Histidinol-phosphatase from Christensenella presented a nanobody with a chemically mixed site. Acidic side chains lay among exposed tyrosines, small hydrophobic residues and a few basic groups, spread over helices and loops. A binder had to cover the greasy parts without stranding a charge, its own or the target's, away from water. All structures and outcomes here were computed, with each swap judged by structure prediction rather than experiment.

Target sequence: MFDYHIHSNVSHDAYDSPVRVAMAAKEKGFAEICFTEHQEIDYPYPEEGMVTLDDALYDRELRKARERVPGIGIKKGVEVSLMPGSLQKIAGYIGSREFDFVIASQHTIKEKDPYFGDSFEGKTLRQAQREYLEEMLFDLEHYEDFDVAGHIGYLDKYLPNIDSLKEKTPFEYRDFPDLLDAILKSVILRGKGIEVNTSNYSVYEWPTPIKSVLKRFYELGGEVVTVGSDAHVADKVGWRFADAAEYMKECGARYVCRFSGRVPEFVPLEKF

Starting nanobody: EVQLVESGGGLVQAGGSLRLSCVASGILLGRYRNAWYRQPPGNERDWVATIELKIITDADSVKGRFTVSRDNAKNTLYLQMNSLEPEDTATYYCWDFRRRIWGQGTLVTVSS

In silico complex, binder last:
């Protein structure tokens, strides 16, 4: 097994060191992990103390983890947050660094993060979901340097936290078929993929993306899929991966990808 | 001036219950990720449970026995510990991810 979405204390929102995370993953029998630390360029909440990725620190911590935890593969990745006004800065950052793997995530809608709830102010649920998908489509169409689109459906994870919403129903493929097809085709036609993210199990009985969307990805000829826990604590590395593998099989998955130097390797799902 | 202060630790027999509190000053807990960690004697700090807004995740070793909650009006994080086992013996720490600070810890000793 390998986990392709992990945060350590190199990210602002996690505590465990890369060494601690690698030790935990090795104890669980993982062959490989990929760190995907946050890069939140121009994050629209300056009062939250949002921190860009410290590259020198990141390289030092990964070297330490490789030295201290032999017998597990350690890949260097990044989770970059896309915003329409920041795409050139993001491209400059990614293009000037060497990564094994890049997640392009939509964390904001019109410069607001669903995490804080203000993305929903003055809107119906379906209006907020449409805006999320519209901005994701714009960002993915205008940004090239990524390997997978992160956790499609991120906005819906926070619905239980939004007291102002009367309706809290996650979107399905049938709710936005044209937008979702455009998003999935924009990824597929460029040889890119999507992420199956197990952190959604903290709220729902499924990972992101929801089954109808993941099935559609395969129907449209999608091939590249990674599995990530989005772990922010070492204990959550590989969380619910057995359930995610079964979920992916039901959706038509045959492979799970891992990456080296931005190049996918297709591993049969039964051997994941 | 930012402080986290844990309390509620003590000696308890196996099968018993304790409720830990973490009172924050100089920071508001209500919008941020906060966690409980524990440090067994002679070991590193291990993650116990995290609360982020209303989303709770917990370690497999405490699932079904421990419950994290937060009272925003009192600016206090809680850990309700039920069905305690000797392996739960540790110093328990409150952690704030944004400020990256610990409390002083509160010792829990579970006797067999």
């Amino acid at each position: 097994m390998f986990d392709y979405h992990i945060h350590s204390n190199v990210s602002h929102d996690a505590y465990d060191s890369p060494v601690r995370v690698a030790m935990a993953a090795k104890e669980k029998g993982f062959a490989e992990i990929c760190f995907t630390e946050h890069q939140e360029i121009d994050y629209p909440y300056p009062e939250e103390g949002m921190v860009t990725l410290d590259d020198a620190l990141y390289d030092r911590e990964l070297r330490k983890a490789r030295e201290r935890v032999p017998g597990i593969g350690i890949k260097k990745g990044v989770e970059v947050s896309l915003m329409p006004g920041s795409l050139q800065k993001i491209a400059g950052y990614i293009g000037s660094r060497e990564f094994d793997f890049v997640i392009a995530s939509q964390h904001t809608i019109k410069e607001k993060d669903p995490y804080f709830g203000d993305s929903f102010e003055g809107k119906t649920l379906r209006q907020a979901q449409r805006e999320y998908l519209e901005e994701m489509l714009f960002d993915l169409e205008h940004y090239e340097d990524f390997d997978v689109a992160g956790h499609i459906g991120y906005l819906d994870k926070y619905l239980p936290n939004i007291d102002s919403l009367k309706e809290k129903t996650p979107f399905e493929y049938r709710d936005f078929p044209d937008l979702l097809d455009a998003i999935l085709k924009s990824v597929i036609l460029r040889g890119k993929g999507i992420e199956v993210n197990t952190s959604n199990y903290s709220v729902y009985e499924w990972p992101t993306p929801i089954k109808s969307v993941l099935k559609r990805f395969y129907e449209l000829g999608g091939e590249v899929v990674t599995v990530g826990s989005d772990a922010h604590v070492a204990d959550k590395v590989g969380w619910r991966f057995a359930d995610a593998a079964e979920y992916m099989k039901e959706c038509g998955a045959r492979y799970v990808c891992r990456f080296s130097g931005r190049v996918p390797e297709f591993v049969p799902l039964e051997k994941f | 001036e930012v402080q986290l202060v844990e309390s509620g630790g003590g000696l308890v027999q196996a099968g018993g219950s304790l409720r830990l509190s973490c009172v924050a000053s100089g920071i508001l807990l209500g919008r941020y990720r906060n966690a409980w960690y524990r440090q067994p004697p002679g070991n590193e700090r291990d993650w116990v449970a995290t609360i982020e807004l209303k989303i709770i995740t917990d370690a497999d070793s405490v699932k079904g026995r421990f419950t994290v909650s937060r009272d925003n009006a009192k600016n206090t994080l809680y850990l309700q510990m039920n069905s305690l086992e000797p392996e739960d013996t540790a110093t328990y720490y409150c952690w704030d991810f944004r400020r990256r600070i610990w409390g002083q810890g509160t010792l829990v000793t579970v006797s067999s």

Numbering runs sequentially along each chain, with no antibody scheme applied. In the starting model, the binder's framework lay against target Y15, R20 and V233. CDR1 reached toward target D13, E48 and Y115, CDR2 toward N161, S202 and V203, and CDR3 toward D13, A14 and E48. Each candidate was made from the best design so far, the baseline, and compared with it.

The first candidate, D58S in CDR2, was predicted to be tolerated. The aspartate had only grazed target K236, and the serine did likewise, so there was apparently no useful charge pair to lose. The baseline stayed as it was.

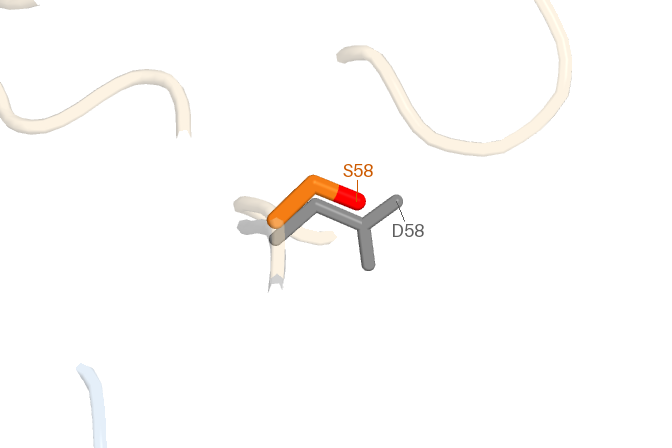
Binder swap D58S, with no target residue near enough to draw; close-ups show the old side chain in gray, the new in orange and target residues in blue. Here and below, any dashes link polar atoms that lie close in one sampled model; the text goes by what most predictions agree on, which may be fewer bonds.

R31G in CDR1 left the modelled interaction about as strong as before. The arginine had made a backbone hydrogen bond to target Y115, whereas glycine held no steady contact. That bond seemed dispensable in this setting, and the swap was not kept.

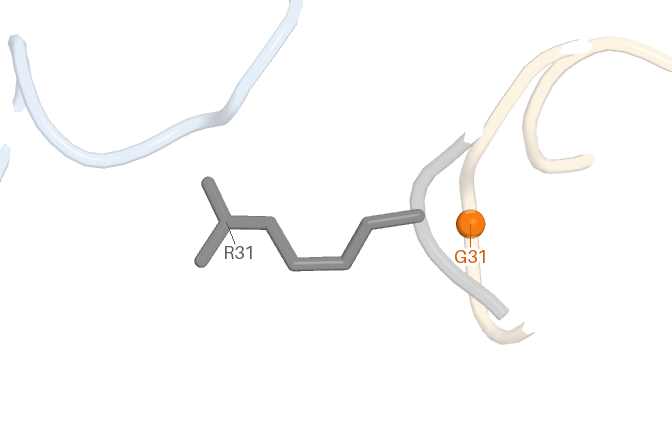
Binder swap R31G, with the old binder laid onto the new pose and no target residue close enough to show.

With Y32H, also in CDR1, the nanobody was no more or less likely to bind, by the model. Tyrosine's hydrogen bond to target E48 gave way to a glancing contact between histidine and target Y115. Neither ring appeared to contribute much, and the baseline stood.

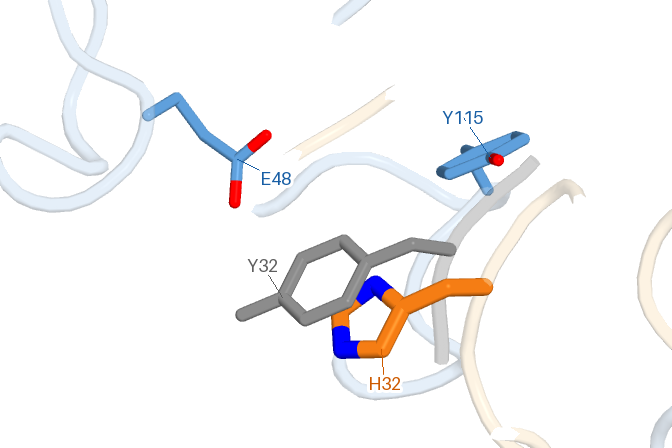
Binder swap Y32H beside target E48 and Y115.

The CDR1 pair R31K+R33V was predicted to be neutral. Lysine only brushed target Y115. Binder R33 had formed a salt bridge and a hydrogen bond with target D13 and rested on H232, while valine lay against Y115 instead. The new packing may have offset the lost polar contacts, but neither swap was retained.

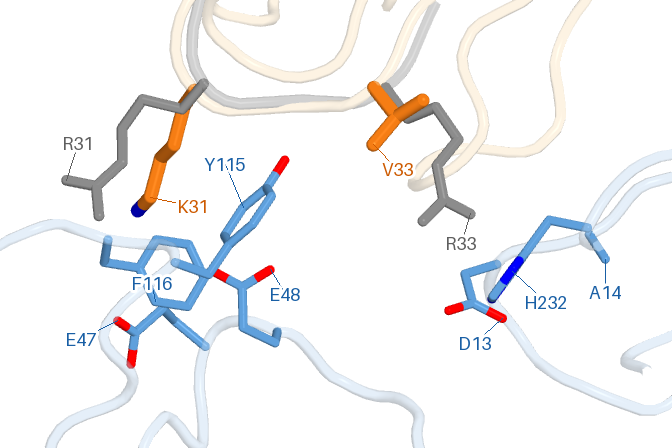
Binder swaps R31K+R33V among target D13, E48, Y115 and H232.

I55E in CDR2 was predicted to be severely damaging. Isoleucine had sat against target S202 and V203, and with glutamate the model could no longer place the binder reliably. A carboxylate is costly to strip of water, which probably made it a poor substitute on this small, partly hydrophobic patch. It was rejected.

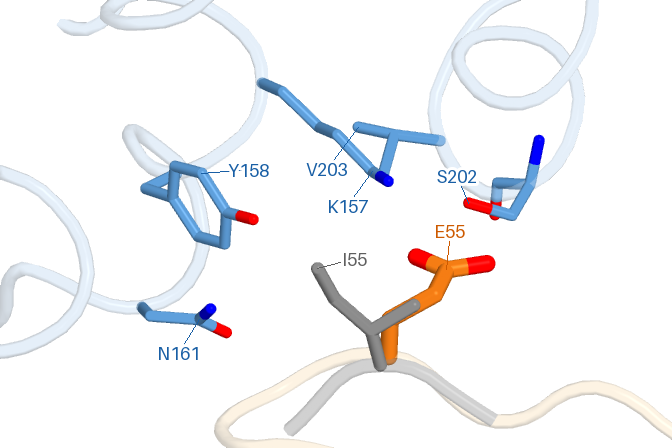
Binder swap I55E, laid onto the earlier design's pose, near target Y158, S202 and V203.

F97L in CDR3 made no real difference to predicted binding. Phenylalanine had covered target D13 and A14, and leucine kept only the D13 contact. Elsewhere, binder R33 lost its salt bridge to D13, and binder R31 gained a hydrogen bond to the backbone of target Y115. A smaller hydrophobic residue seemed adequate, though it did not displace the baseline.

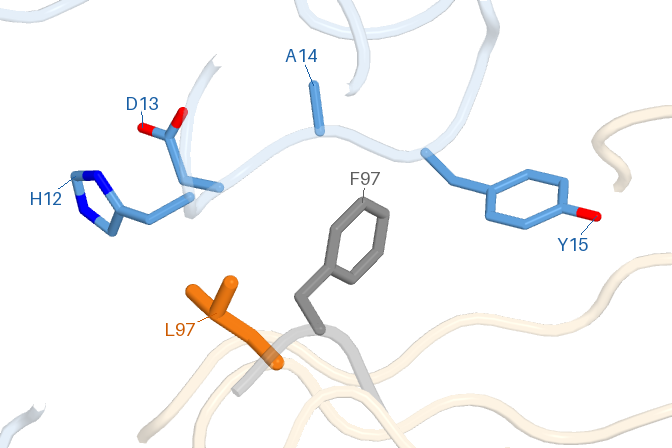
Binder swap F97L next to target D13, A14 and Y15.

R31M+W95S, spanning CDR1 and CDR3, was predicted to weaken binding and was dropped. No dependable pose emerged. Binder R31 had hydrogen-bonded to target Y115, and W95 had packed against target Y15. Since position 31 had already accepted glycine, losing the large tryptophan ring was the likelier cause, although the two swaps were not separated.

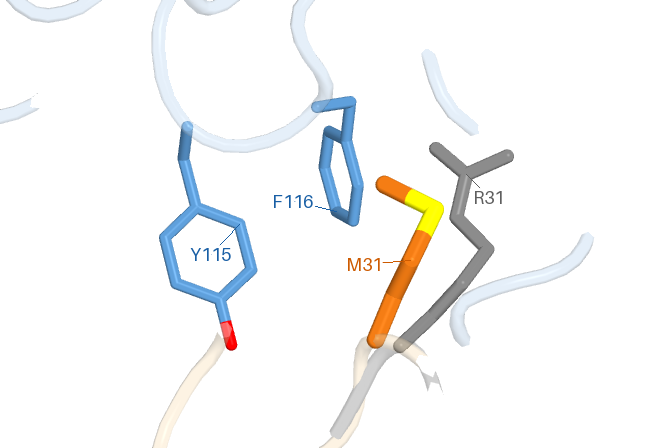
The R31M swap of binder pair R31M+W95S, laid onto the earlier design's pose, beside target Y115 and F116.

G30K+T50D, in CDR1 and CDR2, was predicted to be advantageous and became the baseline. Neither position touched the target steadily, before or after. Instead, binder R31 gained salt bridges to target E47 and E48, while binder R33 let go of target D13. The benefit may have come from a repositioned CDR1, but the contacts could not assign it to either swap.

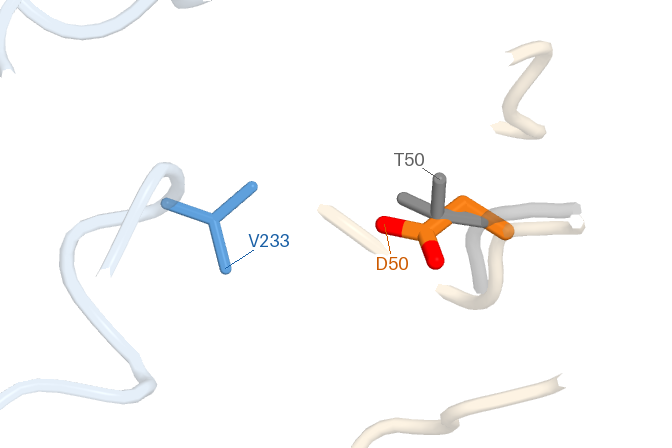
The T50D swap of binder pair G30K+T50D, near target V233.

With Y32R the modelled interaction got stronger, and this swap was carried forward too. Tyrosine had by then merely rested against target E48, whereas arginine formed a salt bridge with it, a natural match of long cation and carboxylate. Binder R31 gave up its bridges to E47 and E48 and its packing on target F116. Meanwhile, binder K30 reached target N161 and paired with D163, and framework R45 settled on target Y15.

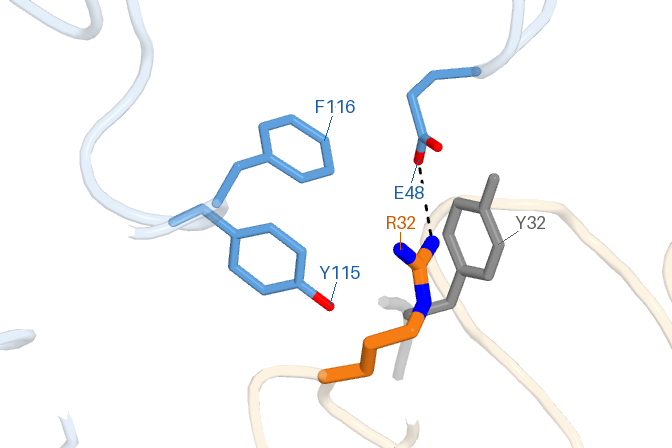
Binder swap Y32R with target E48, Y115 and F116.

R31G, tried on this new baseline, was predicted to stabilize the complex and was kept. Arginine had been hydrogen-bonded to the backbone of target F116. Glycine only skimmed target Y115 and N161, and binder K30 lost its backbone bond to N161, so the contacts did not explain the gain. Perhaps, with R32 now serving target E48, a flexible spacer suited the loop better than another bulky cation. The same swap had been neutral earlier, so its value depended on its surroundings.

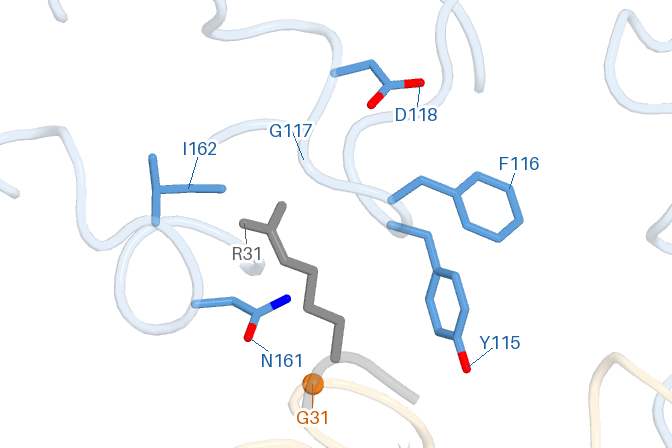
Binder swap R31G near target Y115, F116 and N161.

R32E made the nanobody much less likely to bind, by the model, and was discarded. Arginine had bridged to target E48 and lain on Y115, but glutamate offered just a hydrogen bond to Y115. Over in CDR3, binder R98 lost its links to target D13, Y43 and D113, picking up packing on F116. Reversing the charge near E48 probably disturbed both loops.

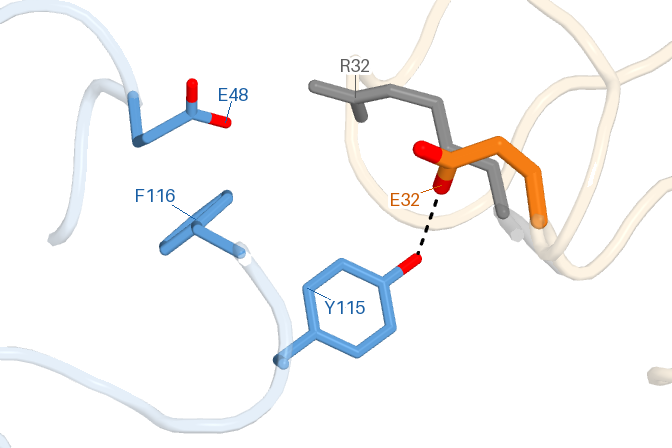
Binder swap R32E beside target E48, Y115 and F116.

R32H was also predicted to destabilize the complex greatly, leaving the baseline in place. Histidine hydrogen-bonded to target Y115 but did not reproduce the E48 salt bridge. Binder R98 and R99 lost bonds to target D13 and E47, respectively, though binder R33 gained packing on target H232. Histidine is shorter than arginine and mostly uncharged, so merely avoiding an acid seemed insufficient. It had been an acceptable stand-in for tyrosine, which had no salt bridge to lose.

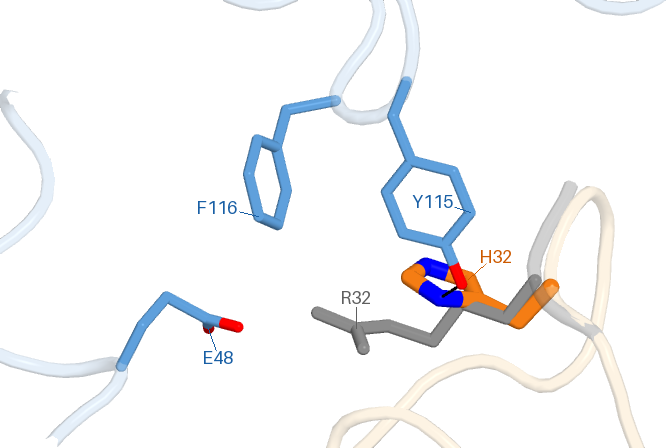
Binder swap R32H with target E48, Y115 and F116.

Under G31D+R98S, the modelled interaction became far weaker, and the pair was set aside. Aspartate grazed target Y115 and N161 just as glycine had. Binder R98, however, had bridged target D13 and D113, hydrogen-bonded to Y43 and leaned on Y115, and serine made only faint contacts nearby. Binder R32 and F97 also came off target Y115 and H232, respectively. Losing the arginine's network was the more plausible cause, but harm from the added acid could not be excluded.

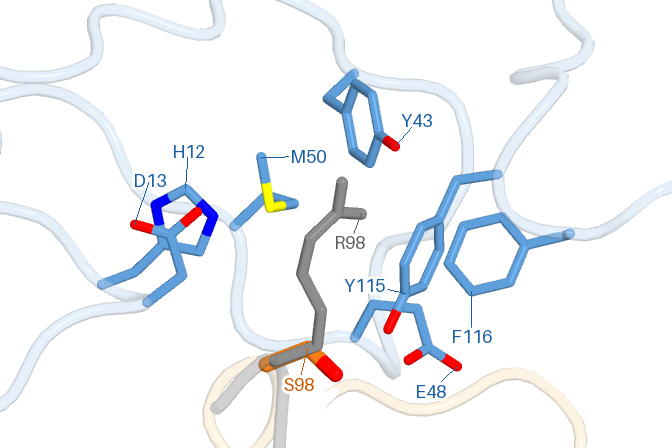
The R98S swap of binder pair G31D+R98S, among target D13, Y43, E48 and Y115.

The CDR1 charge reversal R33E was predicted to be tolerated, without advancing the baseline. Arginine had been sitting close to the like charge of target K236. Glutamate removed that pairing, kept the backbone hydrogen bond to target Y115 and added packing on it. Any repulsion was presumably mild, and the side chain seemed to matter little, in keeping with the earlier valine.

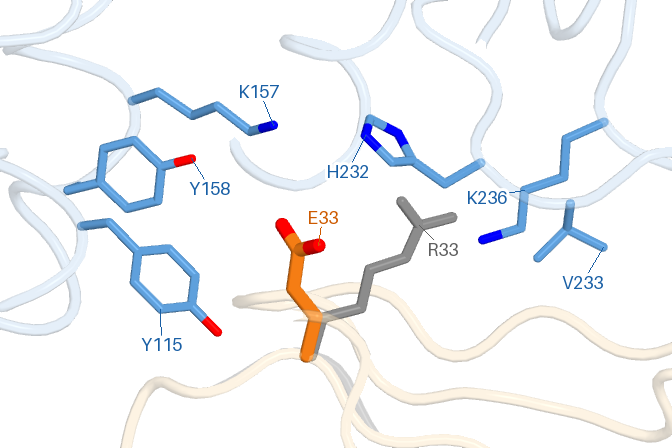
Binder swap R33E near target Y115, H232 and K236.

R100S in CDR3 was predicted to strengthen binding and was adopted. Arginine had hydrogen-bonded to the backbone of target S11, H12 and A14, while serine kept only the bond and packing at H12. Elsewhere, binder K54 gained a backbone-to-backbone bond with target S202 and packing on V203. Binder R98 found target Y154 but lost D13, and binder T57 left target W239. Shedding bulk may have let the nanobody seat itself better.

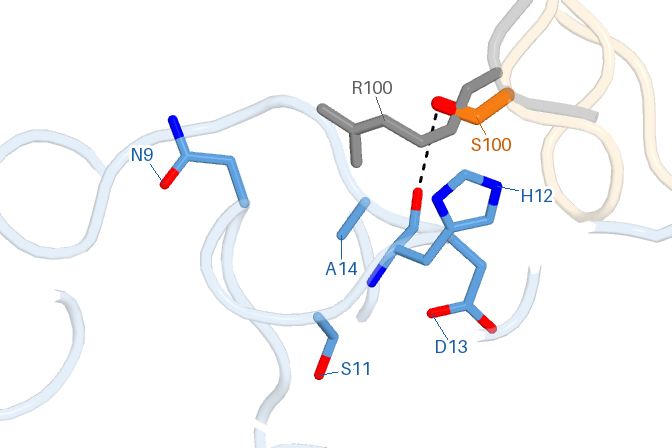
Binder swap R100S against target S11, H12 and A14.

S100A left predicted binding essentially unchanged, so serine stayed. Alanine still rested on target H12 but lacked the hydrogen bond to its backbone. That suggested small size mattered more here than the hydroxyl.

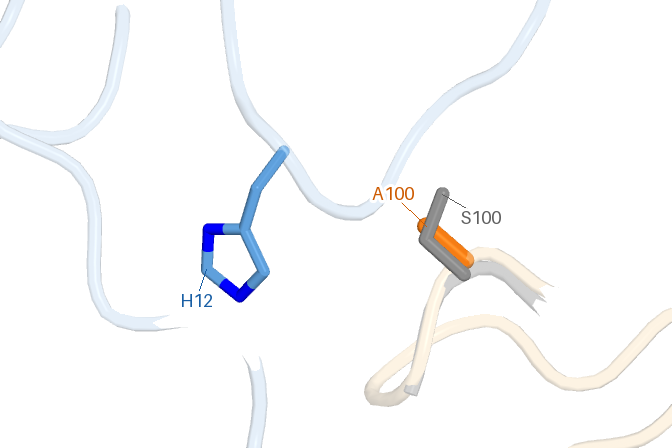
Binder swap S100A beside target H12.

The best design overall therefore carried G30K+R31G+Y32R+T50D+R100S. By the model, it was far more likely to bind than the starting nanobody, and its interface was predicted with confidence.

Final nanobody: EVQLVESGGGLVQAGGSLRLSCVASGILLKGRRNAWYRQPPGNERDWVADIELKIITDADSVKGRFTVSRDNAKNTLYLQMNSLEPEDTATYYCWDFRRSIWGQGTLVTVSS

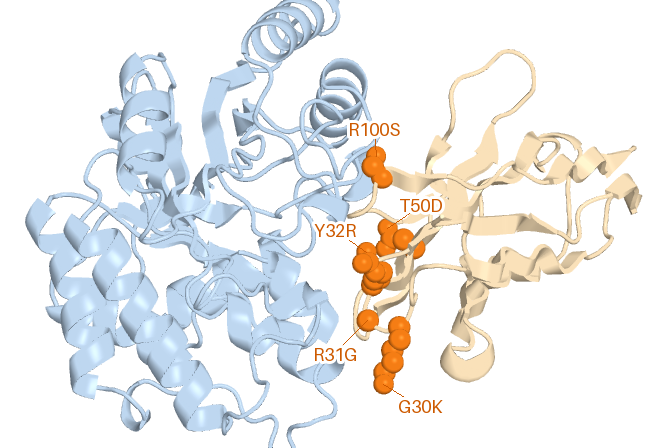
The final complex, with the target in pale blue, the binder in pale orange and side chains that differ from the start as orange spheres.

Taken together, the predictions favored long cations aimed at particular target acids. The clearest case was binder R32 against target E48, where glutamate and histidine both fared badly. Binder R98, engaging target D113, Y43, Y115 and Y154, also looked worth preserving, although it was only changed in a pair. Binder K30 and D50 ended up paired with target D163 and K236, but their separate contributions remained unknown.

The models also favored hydrophobic cover. Binder I55 finished against target S202 and W239, and an acid at that position was best avoided. Framework Y37 and W102 lay on target Y15, and W47 on V233, though none was varied. Shrinking binder W95 looked risky, while positions 33, 58 and 97 accepted the substitutions tried. Finally, the predictions favored small residues beside the charged anchors: glycine at binder position 31 once R32 was in place, and serine or alanine at position 100 against target H12.